The target was a STAS domain-containing protein.

Target sequence: MASNFQISSIKKNHNLHLRLYGDFDVTSAQELINTLLTHGAGYCDIFIDTNNLEAIHPFGRDTLQMNLNNFKKQLNNLFFIGTNKHKIAPN

Starting nanobody (VHH), numbered sequentially along the chain: QLQLVESGGGLVQPGGSLRLSCEASGFTVSSNVMAWYRQAPGKQRELVAFISLSDYLAYADSVKGRFTISRDNAKNTVYLQMNSLRPEDTAIYYCAKPEPAWSNSGDAYWGKGTPVTVSS

Here is the predicted structure of the unmutated complex.
């Protein structure tokens, strides 16, 4: 269930700032992965801002973790920031 | 050895201003993403502001228009100018050097924090 999940993007100075809102589950993680792999190339730094996340389900983090090598291959730098970063960041 | 030392916190009345400083050693602030976080009693630590390598600035919604992040590369120091302070800004403020997702550290380097109290 992720019908309230939204990604807000801000693009400036070769930076991509993705603010995450709503609930974070496997479906939310898939939307984020698609956004990163479709639109993330060409930015120097990408920031995943977790401040506005509400309910966070553990399988969302696992889903992001499965894509870590794809992110590393295609993106320059990826930062998880904000209040909930430790709940979703792969590592 | 990386080190972040915050200063400038204290007690201030509502509507007042403070300027926090974060002096870095062991790395250059101009070559890194730098951030300010805060943690109020009983709450999770939250992002307040960050500055990227290309001087992209971002702020939490709760502080937009009141706080300004900046850096002085010659002094290897990051600042947080806090204006129009409110009681809900009361927290320990931490300077941070965030790390990329695939970094071995997996997190950020943190300062010790500087307490800010906004109270009449």
């Amino acid at each position: 269930m992720a019908s309230n999940f939204q990604i807000s993007s801000i693009k400036k100075n070769h930076n991509l700032h993705l603010r995450l809102y709503g609930d974070f589950d496997v479906t939310s993680a898939q939307e984020l992965i698609n956004t990163l792999l479709t639109h993330g190339a060409g930015y120097c730094d990408i920031f995943i801002d977790t401040n506005n996340l509400e309910a966070i389900h553990p399988f969302g983090r696992d889903t992001l973790q499965m894509n870590l090598n794809n992110f590393k291959k295609q993106l320059n730098n990826l930062f998880f920031i904000g209040t909930n970063k430790h709940k979703i960041a792969p590592n | 050895q990386l080190q972040l030392v915050e200063s400038g916190g204290g007690l201030v009345q509502p509507g007042g201003s403070l300027r926090l400083s974060c002096e870095a050693s062991g790395f250059t602030v101009s070559s890194n993403v730098m951030a300010w976080y805060r943690q109020a009693p009983g709450k999770q630590r939250e992002l307040v502001a960050f500055i990227s390598l290309s001087d992209y600035l971002a702020y939490a919604d709760s502080v937009k228009g009141r706080f300004t992040i900046s850096r002085d590369n010659a002094k290897n120091t990051v600042y947080l100018q806090m204006n129009s302070l409110r009681p809900e800004d009361t927290a320990i403020y931490y300077c941070a050097k965030p790390e990329p997702a695939w970094s071995n550290s997996g997190d950020a380097y943190w300062g010790k924090g500087t307490p800010v109290t906004v109270s009449s």

All structures and binding outcomes described here were computed predictions, and none was measured.

The first candidate carried A58N, in the binder's CDR2, and scored about level with the starting design. Ala58 had only grazed target His17, whereas the longer Asn58 rested against it. Elsewhere, binder Trp102 picked up a contact with target Leu68. The added contacts brought no clear advantage, so the starting design remained the baseline.

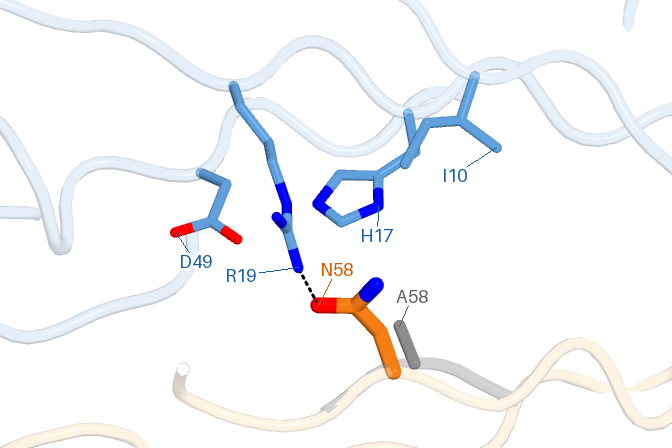
A58N beside target Ile10, His17, Arg19 and Asp49, with the old side chain in gray, the new one in orange and target residues in blue. Here and below, any dashes link polar atoms that lie close in one sampled model; the discussion ignores those that don't recur across predictions.

The CDR3 mutation E99D scored far below the baseline. Glu99 had made only a marginal contact with target Phe79, yet with Asp99 the nanobody could not be placed reliably on the target. Aspartate keeps the negative charge and is one methylene shorter, so the shape of the loop may have been affected. The direct contacts did not explain so large a drop.

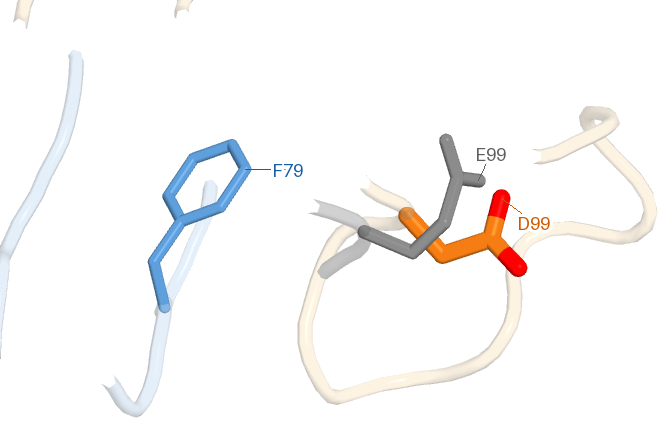
E99D shown next to target Phe79.

F50Y, in CDR2, was computed to be strongly unfavorable. Phe50 had lain against target His17, Phe47 and Ile81, and the tyrosine variant yielded no dependable model of the complex. The only addition was a hydroxyl, which needs both room and a hydrogen-bond partner, and this largely hydrophobic patch may have accommodated it poorly.

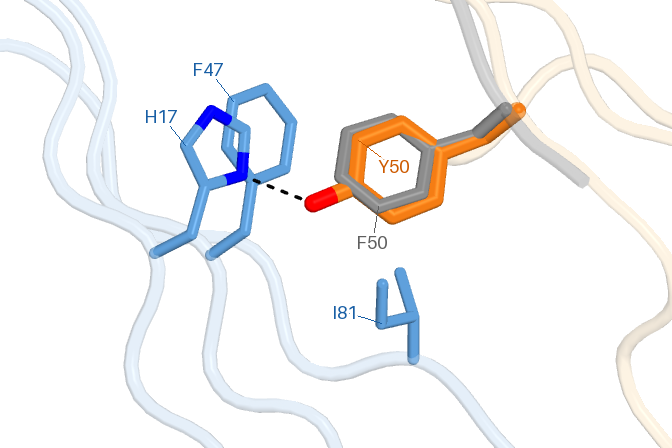
F50Y among target His17, Phe47 and Ile81.

A candidate with L53I, further along CDR2, was inferior by the score. Leu53 had brushed target Asp45, and the binding mode with Ile53 was uncertain. Isoleucine branches closer to the backbone, which might have strained the loop, and like leucine it had nothing polar to offer the nearby carboxylate.

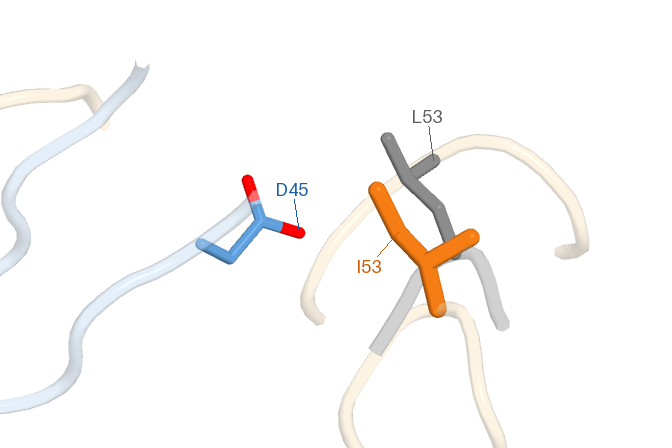
L53I in the vicinity of target Asp45.

P98L, near the beginning of CDR3, was predicted to boost binding. Pro98 had scarcely reached target Phe79, while Leu98 settled against both Phe79 and Ile81 of the target. The longer side chain probably covered this hydrophobic surface better, and removing the proline ring may also have freed the backbone. This candidate became the baseline, and P98L was carried forward.

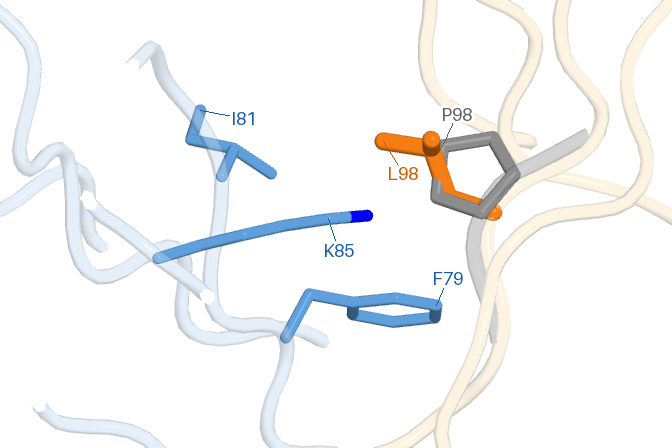
P98L with target Phe79, Ile81 and Lys85.

On that baseline, the CDR2 mutation Y56T was far inferior by the score. Tyr56 had stretched across target Ile10, Lys12, Asn15 and His17 and formed a hydrogen bond with His17. No trustworthy arrangement emerged for Thr56. Threonine retains a hydroxyl, but it was presumably too short to replace either the ring's broad surface or its reach to the histidine.

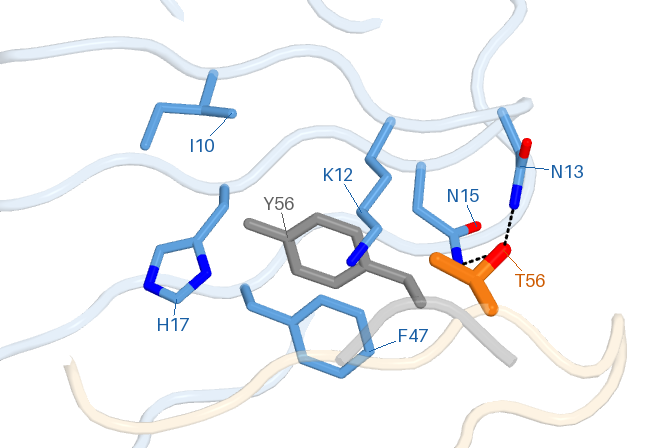
Y56T facing target Ile10, Lys12, Asn13, Asn15, His17 and Phe47.

F50Y was tried again, now alongside Leu98, and scored far below the baseline. Where Phe50 had met target His17, Phe47 and Ile81, the tyrosine once more left the complex poorly defined. The change in CDR3 had evidently not made the extra hydroxyl acceptable.

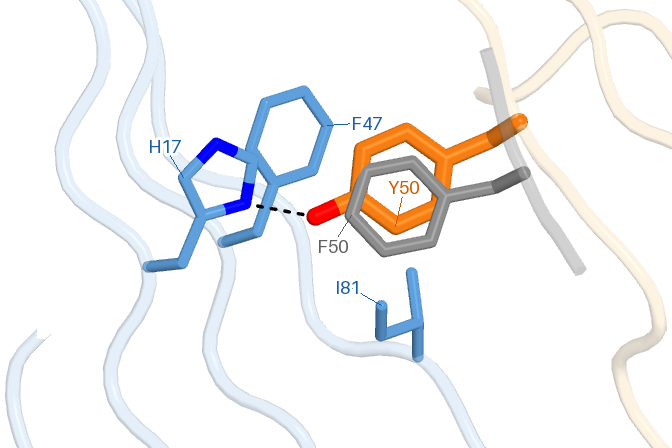
F50Y with target His17, Phe47 and Ile81 around it.

The next candidate, Y56K, was predicted to diminish binding sharply. Tyr56 had covered the target surface formed by Ile10, Lys12, Asn15 and His17, but the lysine variant could not be positioned with any certainty. Lysine has length without a flat ring, and it would bring a positive charge near target Lys12. Since neutral threonine had also fared badly, loss of the tyrosine's own interactions was a simpler explanation than repulsion.

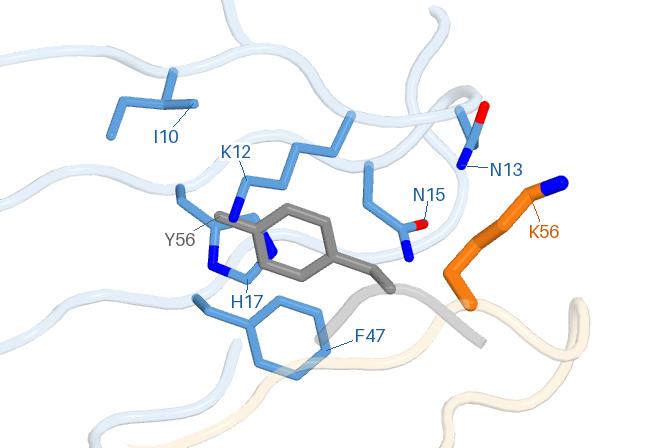
Y56K near target Ile10, Lys12, Asn15 and His17.

S52D, also in CDR2, was computed to be highly unfavorable. In the baseline, Ser52 hydrogen-bonded to target Asn15 and touched target Phe47. Asp52 kept both interactions but put its carboxylate close to that of target Asp45. Binder Leu47 also lost its backbone hydrogen bond to target Asn51, and binder Phe50 and Tyr56 parted from target His17 and Ile10, respectively. Repulsion between the two acids was the likely cause, with the other losses suggesting a shift across the interface.

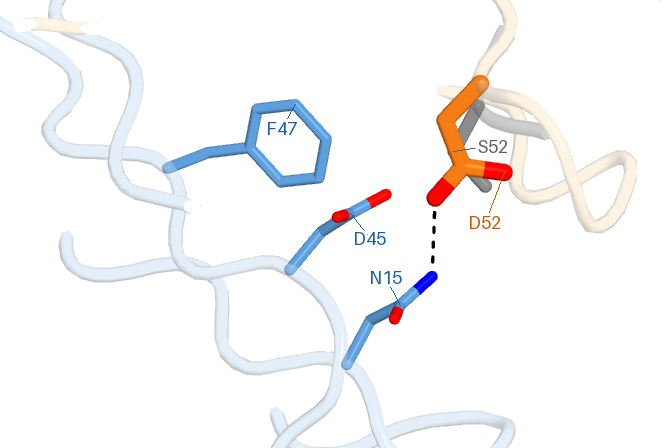
S52D alongside target Asn15, Asp45 and Phe47.

With L98W in CDR3, the design scored far below the baseline. Trp98 retained the leucine's contacts with target Phe79 and Ile81 and reached target Phe47 as well. In the binder's framework, however, Tyr37 lost its contact with target Gly82, including the hydrogen bond to that residue's backbone, and Gln44 came away from target Thr83. The bulky indole may have wedged the two surfaces into a poorer fit, even though it touched more of the target locally.

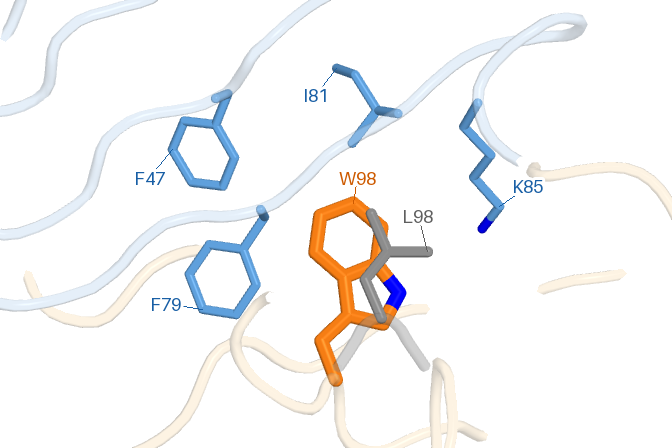
L98W amid target Phe47, Phe79, Ile81 and Lys85.

P100L, two residues further into CDR3, was greatly inferior by the score. Pro100 had sat against target Phe79, and the leucine variant gave no credible bound structure. Leucine is also hydrophobic, so the proline's compact shape or its restraint on the backbone probably mattered. The same substitution had thus produced opposite outcomes at positions 98 and 100.

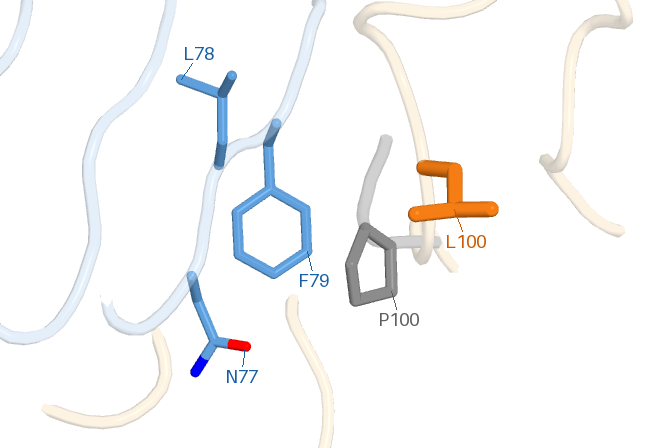
P100L laid onto the earlier design's pose, with target Asn77, Leu78 and Phe79.

A large loss of binding was predicted for Y56F in CDR2. Tyr56 had combined contacts along target Ile10, Lys12, Asn15 and His17 with a hydrogen bond to His17, and the placement of the Phe56 variant was unresolved. Because phenylalanine lacks only the hydroxyl, the result suggested that the ring alone was insufficient and that the hydrogen bond helped seat this loop.

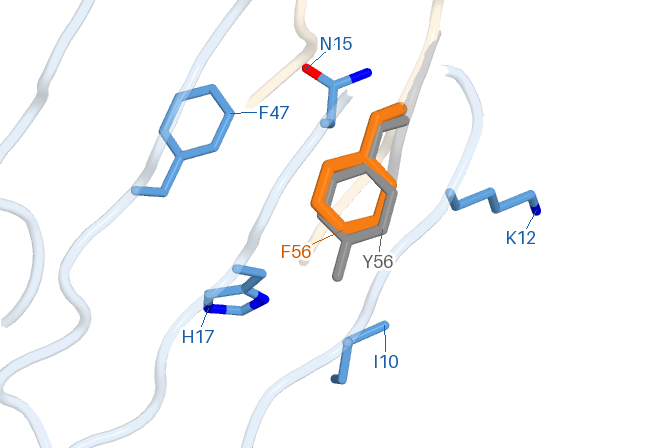
Y56F opposite target Ile10, Lys12, Asn15, His17 and Phe47.

The CDR3 candidate E99M was computed to be roughly neutral. Met99, like Glu99, only skimmed target Phe79, and the backbone hydrogen bond between binder Leu47 and target Asn51 disappeared without an evident cost. Taken with E99D, this suggested that position 99 did not need a charge and tolerated a longer, flexible side chain better than a short acid. The baseline kept Glu99.

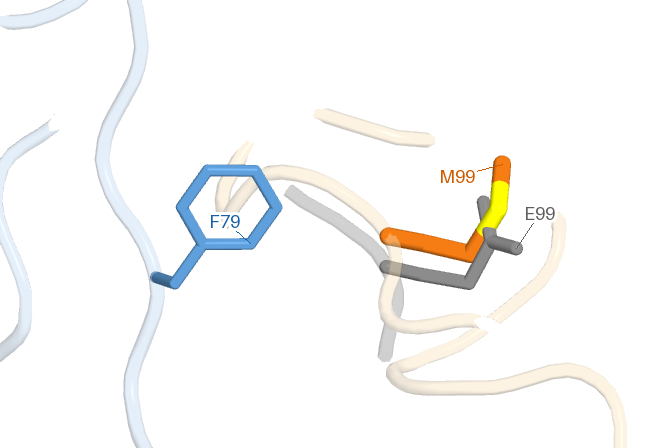
E99M and the neighboring target Phe79.

L98N scored on a par with the baseline. Asn98 gave up the leucine's contact with target Phe79, stayed against Ile81 and formed a hydrogen bond to the backbone of target Phe80. Meanwhile, binder Ser52 lost its hydrogen bond to target Asn15, and binder Trp102 lost touch with target Leu75 and Asn76. The new polar interaction may have offset these losses, implying that moderate size mattered more at position 98 than hydrophobicity alone. Leu98 was retained.

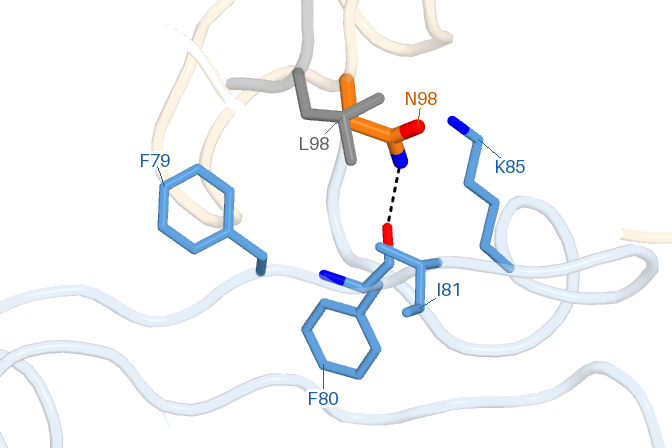
L98N with target Phe79, Phe80, Ile81 and Lys85.

A101G, in the middle of CDR3, was predicted to diminish binding. Ala101 had made a backbone-to-backbone hydrogen bond with target Leu78 while nestling against Leu78 and Phe80. Gly101 preserved the hydrogen bond but lost the nonpolar contacts. The alanine methyl appeared to fill a small hydrophobic space, and glycine's flexibility may have made the loop more costly to order.

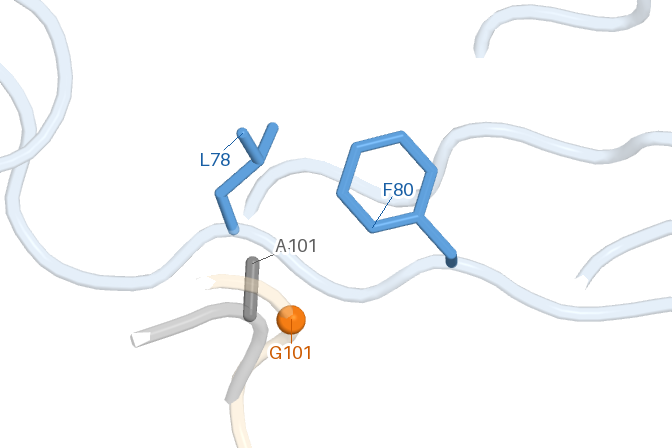
A101G beside target Leu78 and Phe80.

The CDR2 mutation A58N was revisited with Leu98 present and was superior by the score. Ala58 had been at the edge of contact with target His17, and Asn58 only lightly brushed target His17 and Arg19. Binder Tyr56 gained a contact with target Phe47, while framework Tyr37 and Gln44 lost their interactions with target Gly82 and Thr83.

These contacts did not clearly explain the gain, although a small repositioning of the nanobody was plausible. The same framework contacts had vanished with L98W, so their loss alone was unlikely to account for that earlier drop. A58N joined P98L in the baseline.

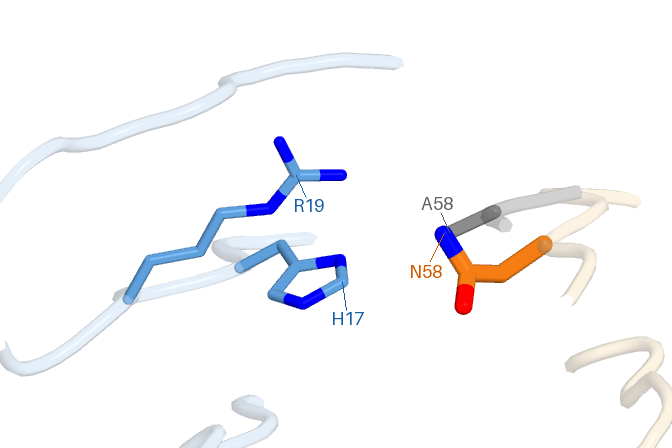
A58N near target His17 and Arg19.

L53S, made in CDR2 of this new baseline, was computed to be favorable. Leu53 had hardly engaged target Asp45, whereas Ser53 hydrogen-bonded to it through both its backbone and its side chain. Binder Val33, in CDR1, also came into contact with that aspartate. A small hydrogen-bond donor seemed to suit the carboxylate in a way that neither leucine nor isoleucine could. L53S was carried forward with A58N and P98L.

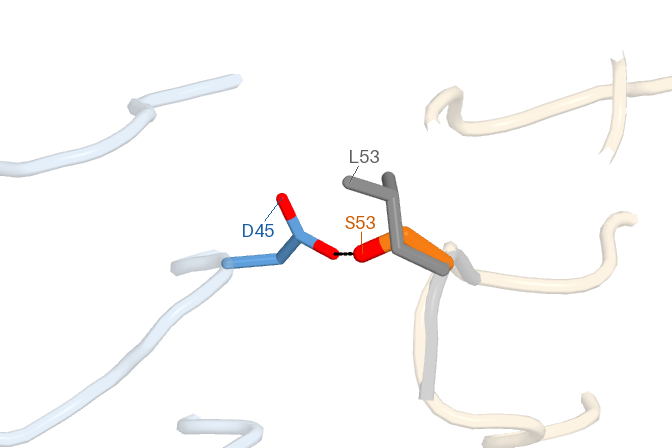
L53S next to target Asp45.

Y56F was then applied to the updated baseline and scored below it. This time the complex could be modelled, and Phe56 kept the tyrosine's contacts with target Lys12, Asn15, His17 and Phe47. The hydrogen bond to His17 was gone, as was the contact between binder Val33 and target Asp45. With the ring still in place, the comparison supported a role for the hydroxyl itself, and Tyr56 stayed.

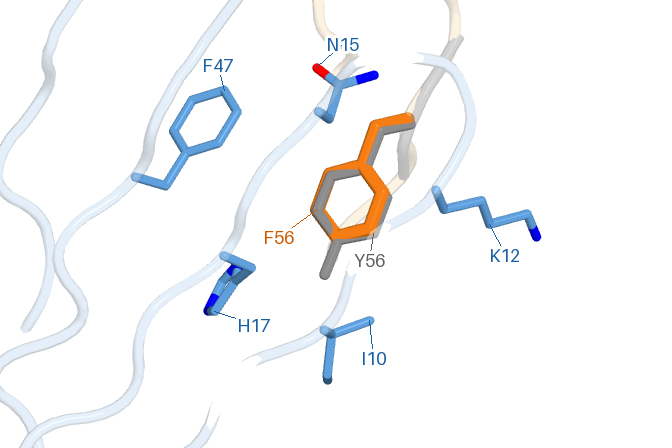
Y56F with target Ile10, Lys12, Asn15, His17 and Phe47 nearby.

F50Y, on the same baseline, was inferior by the score. Tyr50 maintained the phenylalanine's contacts with target Phe47 and Ile81, and it both touched and hydrogen-bonded to target His17. At the same time, binder Tyr56 lost its own hydrogen bond to His17 and its contacts with target His17 and Phe47. The two tyrosines appeared to compete for the histidine, so the new bond probably displaced a more useful set of interactions. Phe50 was kept.

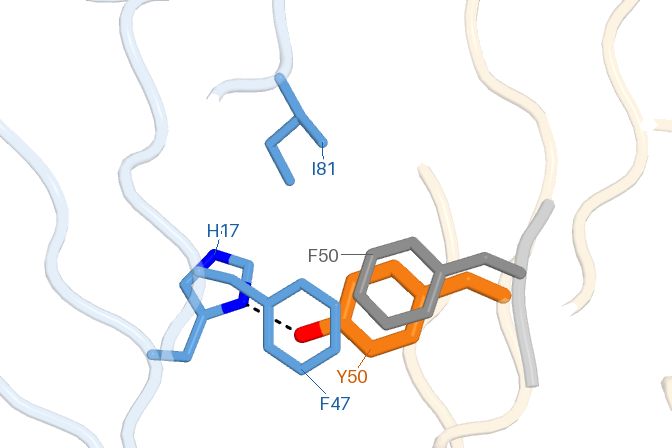
F50Y viewed with target His17, Phe47 and Ile81.

The best design overall combined L53S, A58N and P98L. It scored far above the starting design, and its interface was predicted with confidence.

Final sequence: QLQLVESGGGLVQPGGSLRLSCEASGFTVSSNVMAWYRQAPGKQRELVAFISSSDYLNYADSVKGRFTISRDNAKNTVYLQMNSLRPEDTAIYYCAKLEPAWSNSGDAYWGKGTPVTVSS

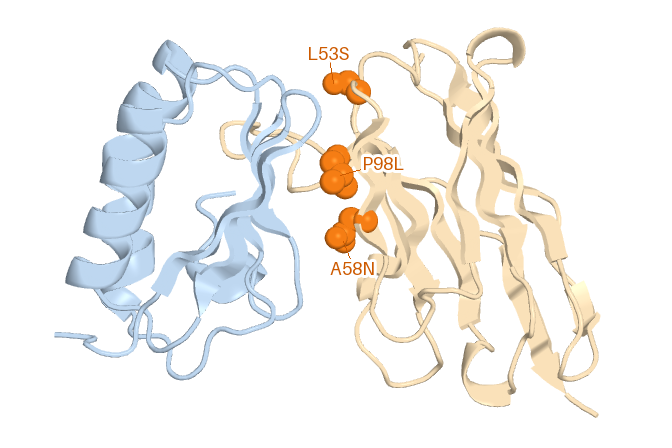
The whole final complex, with the target in pale blue, the binder in pale orange and the side chains that differ from the start as orange spheres.

Taken together, the predictions favored a binder that covered the target's hydrophobic strand residues Phe47, Phe79 and Ile81 with closely fitting side chains. Binder Val33, Phe50, Leu98 and Pro100 served this purpose. Phenylalanine was preferred to tyrosine at position 50 in every background, and proline to leucine at position 100. Position 98 did best with a medium-sized residue, either leucine or a hydrogen-bonding asparagine.

Beside that patch, the predictions favored neutral hydrogen-bonding residues in CDR2 for the target's Asn15, His17 and Asp45. Binder Ser52 and Ser54 engaged the asparagine, Ser53 the aspartate, and Tyr56 the histidine, using both ring and hydroxyl. Asparagine at position 58 helped only with Leu98 present, for reasons the contacts left open.

In CDR3, alanine was favored over glycine at position 101, against target Leu78 and Phe80, while position 99 accepted glutamate or methionine. Binder Trp102 lay against target Leu68, Phe71, Lys72 and Leu75 through Leu78. Binder Asp107 formed a salt bridge with target Lys85, which also hydrogen-bonded to binder Tyr37, and the backbones of binder Pro100 and Gly106 bonded to target Asn91. Val33, Tyr37, Ser54, Trp102, Gly106 and Asp107 of the binder were never varied, so their roles rested on modelled contacts alone.

The predictions argued against an acid at binder position 52 near target Asp45, a branched hydrophobic residue at 53, proline or tryptophan at 98, and aspartate at 99. They also disfavored every tested change that removed or displaced the hydrogen bond between binder Tyr56 and target His17.